The target is a bacterial S-adenosylhomocysteine hydrolase.

Target sequence: MNIKKHYNTAFRAELINKINCIKSRVFSRDDLTKDHSNREQLRLNRALRTFIDEGIIIKIAHGLFAKAEPMTIPGRDTQPVLTEPFEAVATEALDKLGIKWELGSAIRDYNAGKTTQVPAVFSVRLKSRFRGSIHAEGRKLIFEGGINAR

Starting minibinder sequence: METKREIAERLLERIKEVKKKLKEFLEDFEGFAQSSSLERFLDVINEIMKNPLEQYSEEEMEEFLDEVEKRIEKAREVVEEFKKEHGLN

Predicted starting complex, target first:
């Protein structure tokens, strides 16, 4: 019997259960453990890397993750896909980070009937400082008027 | 009981139905529906419609179409809640 294998299996099962019980679309390392020891943090890092490789979570920002599922798309390789829309996940990530934001002006104007042009992209306007990025599935959350707005 | 042609015709009708649902969602929620996965599903569906049974099994096709429909329904729920939370509509 491989003692290391059994220990990792139990720890893995505990983490997967915690992740599945989290109600929010986005979670952090602190949501998974309150033990800040180097040993526990290394154990957590290895497990999270494995989950990313398996496609059951996606790292969407520094220190933040979202639930995903590995999905086989006909004619393509298996790839991780968010279980919920990117827009909802990404804006919830801003909330988790404590970043104030609002919908971009194009979306607001369209929904208010001030323009007839459907917005080409989903964007938000930041109302507090944020220098990172939020990304998944080959796209980034676009910040209206930001340096990396795309 | 079912011939290959009958199976392909049934699959094509299912594919057309799912494609219609996906296009309607993307049109209705364009400002929120630029998820790369949902747009990618439309590309895959269009490729599949060329030869639905030649390259993929019926089981692979049904599983994919079920998953696309599930994700469209989830996305509608989430976007509707998102709109309510932010005073849209």

All structures and binding effects described here are computed predictions, not measurements.

The first variant takes the starting design as its template and makes the change A75Q in binder helix 4, where the alanine just grazes the target's P85. Against the template, A75Q loses heavily on predicted affinity. The binder can no longer be placed reliably on the target, perhaps because there is no room for glutamine here.

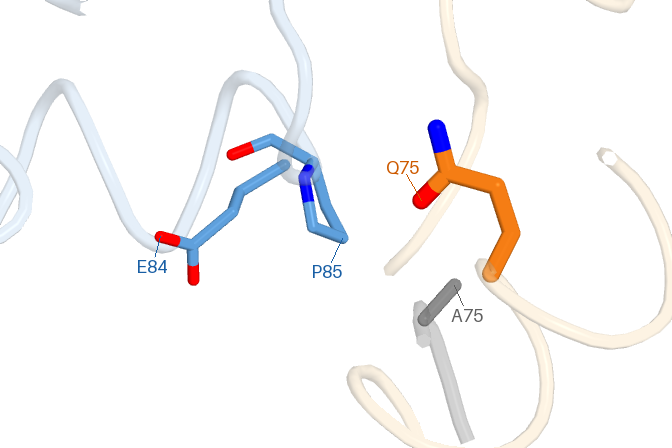
A75Q near the target's E84 and P85, with the old side chain in gray, the new one in orange and target residues in blue. Here and below, any dashes link polar atoms that lie close in one sampled model; the text follows the consensus of the predictions, so the two can differ.

S35P replaces a helix 2 serine in light contact with the target's F86, E87, E137 and R139. Relative to the template, it is predicted to make a poorer binder. No dependable bound structure emerges. Proline lacks both the hydroxyl and the backbone NH of serine, and may distort the helix.

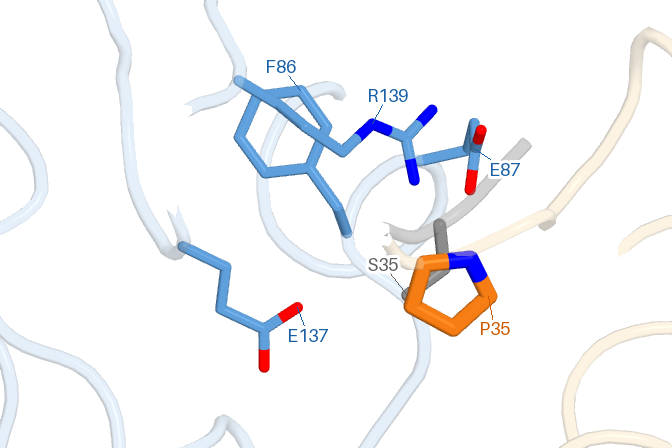
S35P with the target's F86, E87, E137 and R139.

S37L changes a helix 3 serine that brushes the target's V81 and E137. It appears to impair modelled binding. The binder's placement becomes uncertain, so contacts offer no explanation, though a small side chain may simply fit better.

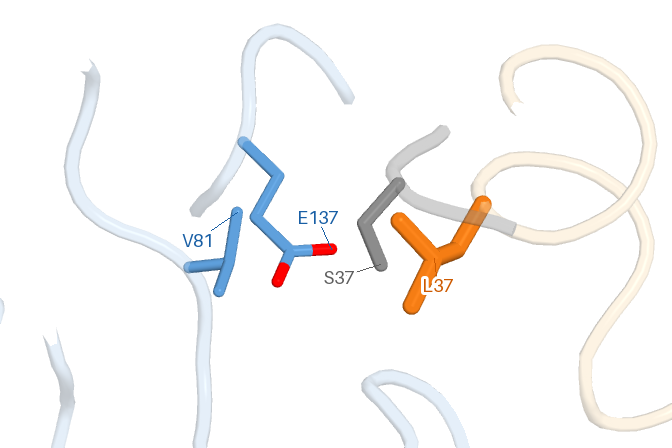
S37L beside the target's V81 and E137.

A75L returns to the alanine at the edge of the target's P85. Against the template, this variant loses by a wide margin on computed affinity, and its bound arrangement is unresolved. Since both polar glutamine and hydrophobic leucine fare badly, size is the likely problem.

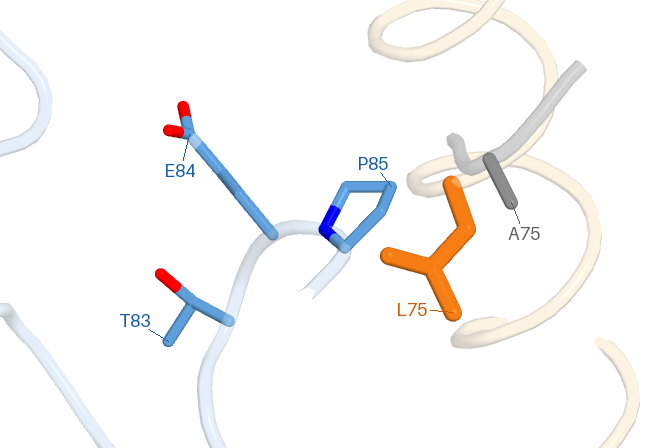
A75L with the target's T83, E84 and P85.

A75S adds only a hydroxyl to that same alanine next to the target's P85. Relative to the template, it is expected to make a poorer binder, though the loss is smaller than with glutamine or leucine. Serine keeps the faint contact with P85. Alanine probably suits the spot by being small, nonpolar and favorable to a helix.

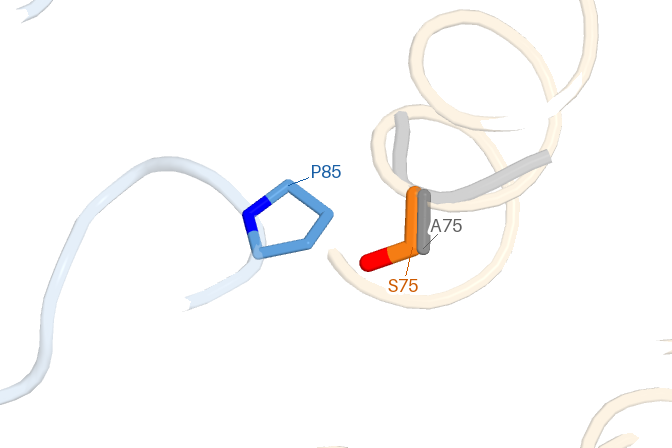
A75S next to the target's P85.

H86Y alters a helix 4 histidine that rests against the target's W101. The change appears to impair predicted binding. There is no trustworthy model of this complex, so it is only a guess that the larger ring fits poorly.

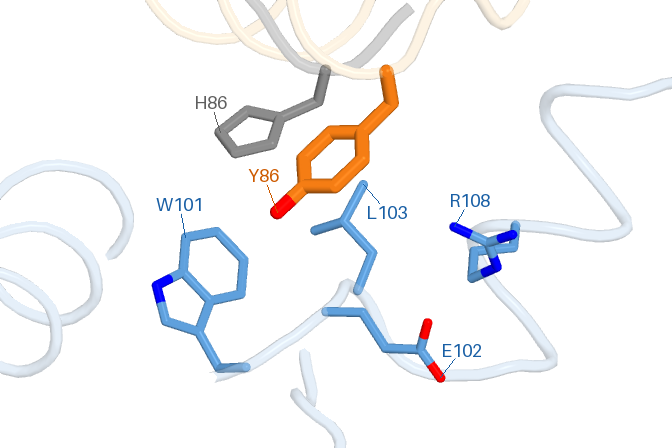
H86Y with the target's W101, E102, L103 and R108.

G31F puts a side chain on a helix 2 glycine that scarcely reaches the target's F122. Against the template, the G31F variant wins on predicted affinity. The new ring lies against the target's I107, P119, V121 and F122, and probably helps by burying a hydrophobic patch that glycine leaves uncovered. This variant becomes the template.

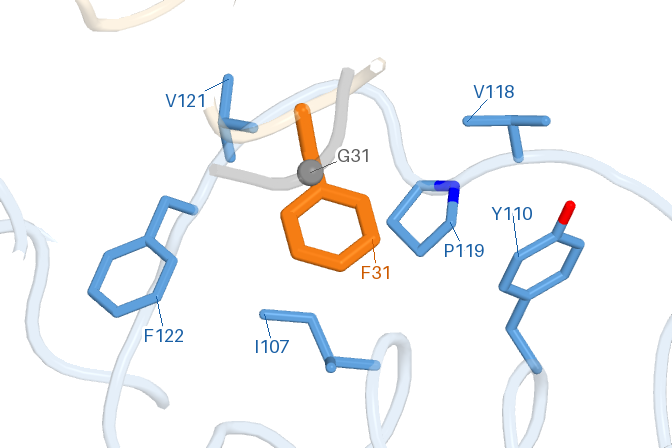
G31F among the target's I107, Y110, V118, P119, V121 and F122.

Y56H changes a binder loop tyrosine that leans on the target's P74 and G75 and hydrogen bonds to the G75 backbone. Relative to the template, it makes an equivalent binder in the prediction. Histidine keeps only the P74 contact, and the binder's I48 comes away from that proline. The link to G75 thus seems dispensable. The template keeps Y56.

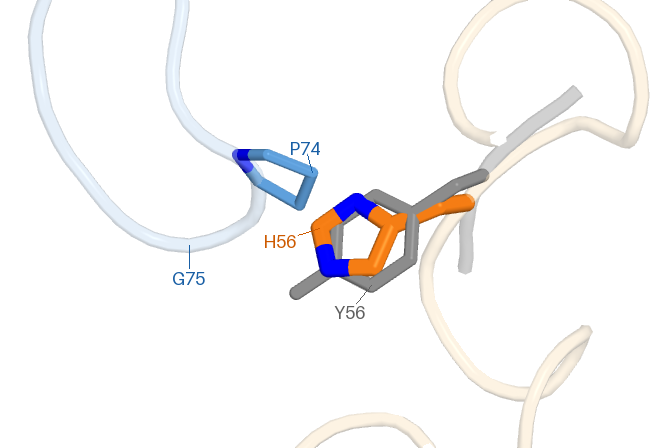
Y56H beside the target's P74 and G75.

N89T changes the binder's terminal residue, which hydrogen bonds to the target's N111 through both backbone and side chain. It appears to have no real effect on computed binding. Threonine retains the backbone bond alone, suggesting that the side-chain bond adds little. The binder's I48 again loses the target's P74. The change is not carried forward.

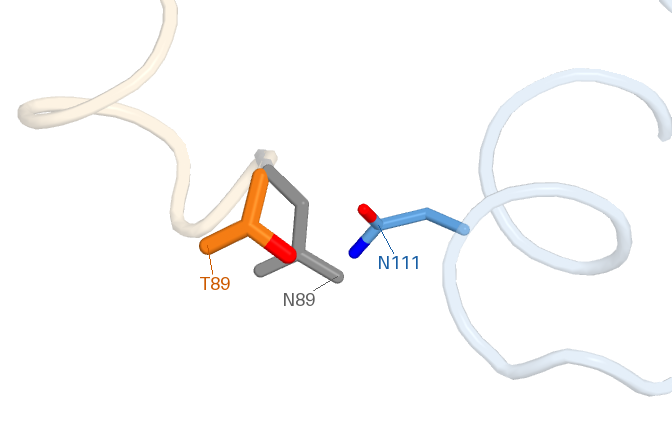
N89T next to the target's N111.

E67L replaces a helix 4 glutamate that lies on the target's M71, close to the like charge of the target's E69. Against the template, the variant ties on predicted affinity. Leucine only skims the target's E69, P70, M71 and T72. Elsewhere, binder residues S37, E60 and R71 gain contacts, while F31, F41 and I48 lose some hydrophobic packing. Any relief from charge repulsion may be offset by those losses, and E67 stays.

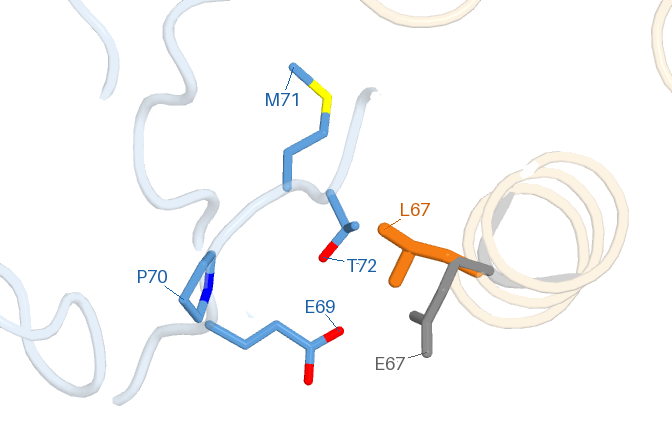
E67L with the target's E69, P70, M71 and T72.

R71K alters a helix 4 arginine that forms a salt bridge with the target's E69, sits against its M71 and V81, and hydrogen bonds to its L82 backbone. Relative to the template, R71K is predicted to make a better binder. Lysine preserves all these interactions, and the binder's F41 now reaches the target's V81. The binder's E47 loses a salt bridge to the target's R76, and its Y56 leaves the target's G75. The contacts do not clearly explain the gain, but the slimmer lysine may let neighbors settle around V81. R71K joins G31F in the template.

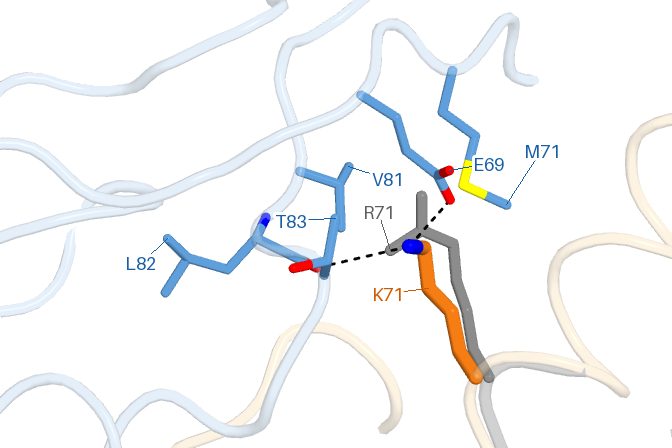
R71K with the target's E69, M71, V81, L82 and T83.

S35W revisits the helix 2 serine, which in this template touches the target's E87 and hydrogen bonds to it. The change appears to impair modelled binding. Tryptophan contacts the target's E87, V121 and F122, and its backbone bonds to the target's R139. However, the hydrogen bond to E87 is gone, and the binder's F41 leaves the target's V81. Together with the proline result, this suggests that a small polar residue suits the site.

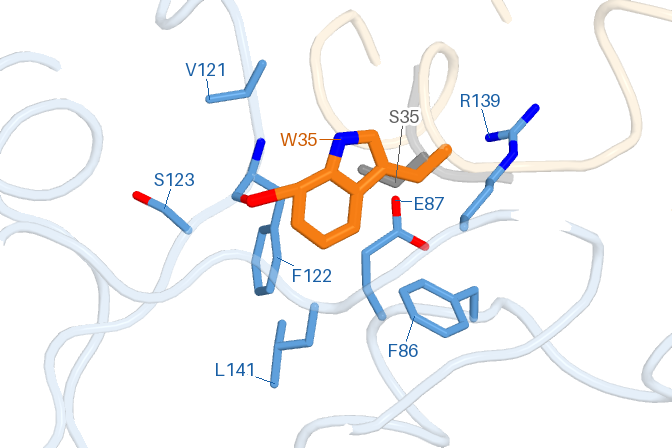
S35W among the target's F86, E87, V121, F122 and R139.

K71Q removes the charge from the binder lysine that pairs with the target's E69 and engages its M71, V81 and L82. Against the template, the variant loses on computed affinity. Glutamine makes only glancing contact with the target's E69, V81, L82 and T83, and the binder's E30 loses a hydrogen bond to the target's Y110. Packing gained by binder residues Y56 and V78 does not compensate. The position likely needs the reach and positive charge that lysine and arginine share.

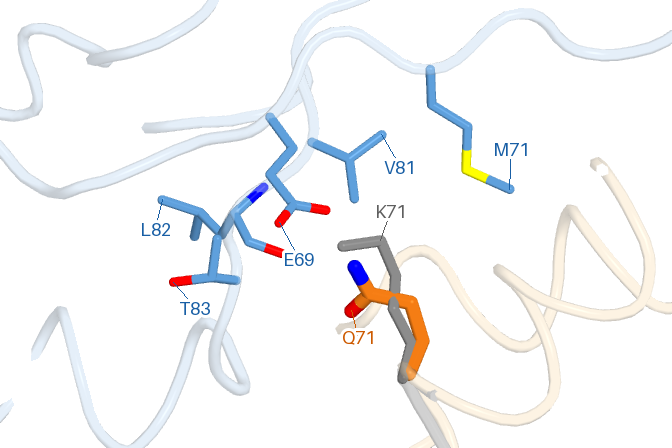
K71Q with the target's E69, M71, V81, L82 and T83.

V78L enlarges a helix 4 valine seated on the target's P85. Relative to the template, it is predicted to make a much poorer binder. Leucine touches the target's E84 as well as P85, and the binder's E85 gains a salt bridge with the target's R25. Farther away, the binder's F41 and F64 lose contacts with the target's V81, M71 and I73. The longer side chain may lever the helix away from that hydrophobic surface.

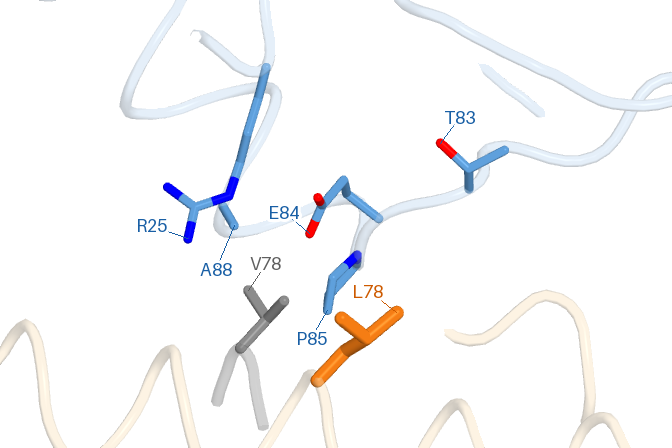
V78L near the target's R25, T83, E84, P85 and A88.

S37R puts a long, charged residue in place of the helix 3 serine that lightly meets the target's V81 and E137. It appears to impair predicted binding. Arginine lies along both residues and hydrogen bonds to the target's Q79, but the binder's S35, F41 and M61 lose packing with the target's E87, V81 and P74, respectively. As leucine also loses here, bulk at this position probably disturbs the wider fit.

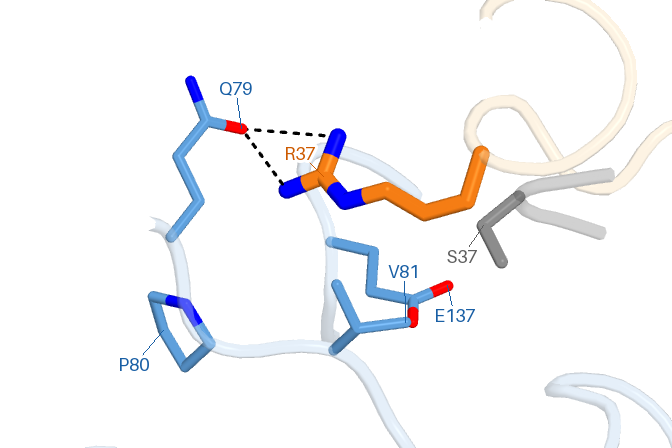
S37R with the target's Q79, P80, V81 and E137.

V79L enlarges another helix 4 valine that rests on the target's P85. Against the template, the V79L variant wins on predicted affinity. Leucine stays on P85, while the binder's E81 loses a salt bridge with the target's R25. These contacts do not account for the gain, though leucine may fill the space better or stabilize the helix. The change is kept.

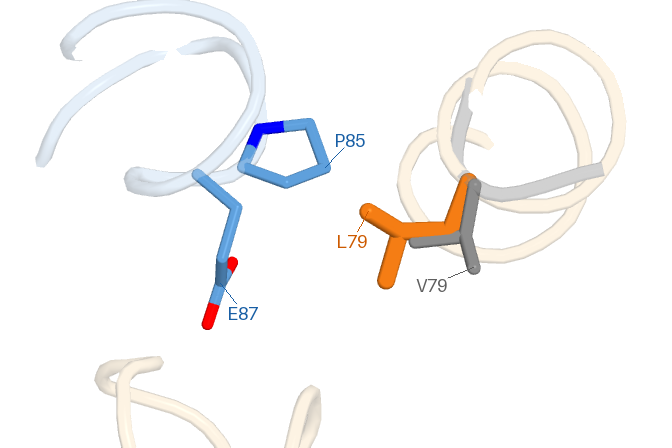
V79L beside the target's P85 and E87.

The best design overall is G31F+R71K+V79L. It is predicted to bind far better than the starting design, and its interface is modelled with confidence.

Final sequence: METKREIAERLLERIKEVKKKLKEFLEDFEFFAQSSSLERFLDVINEIMKNPLEQYSEEEMEEFLDEVEKKIEKAREVLEEFKKEHGLN

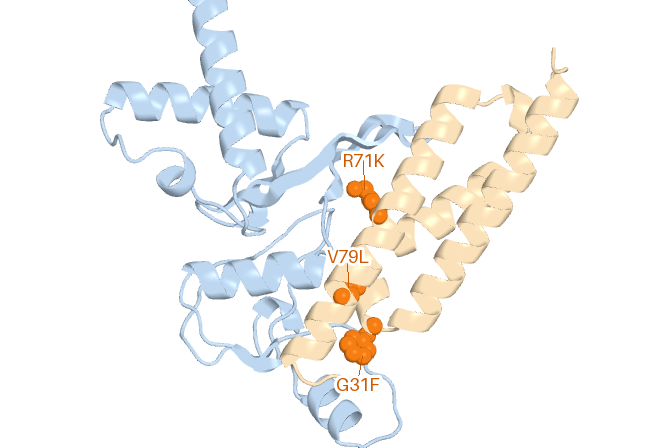
The whole final complex, with the target in pale blue, the binder in pale orange and the side chains that differ from the start as orange spheres.

The predictions favor a binder that covers this target's hydrophobic patches. An aromatic ring at binder position 31 covers the target's I107, P119, V121 and F122. Binder residues F41, V44, I48 and F64 line the target's M71, I73, P74 and V81, while binder residues F82, H86 and L88 cover the area around the target's L103. Of these two groups only H86 is tested, and it is preferred to tyrosine. Binder position 71 calls for a long, positive side chain facing the target's E69, with lysine ahead of arginine.

Around the target's P85, the preferred size is specific to each binder position: alanine at 75, valine at 78 and leucine at 79. Serine is favored at binder positions 35 and 37, whereas 56, 67 and 89 tolerate the changes tried. The predictions argue against added bulk at 35, 37, 75 or 78, proline at 35, and loss of the charge at 71. They also disfavor new local contacts that come at the cost of hydrophobic packing elsewhere.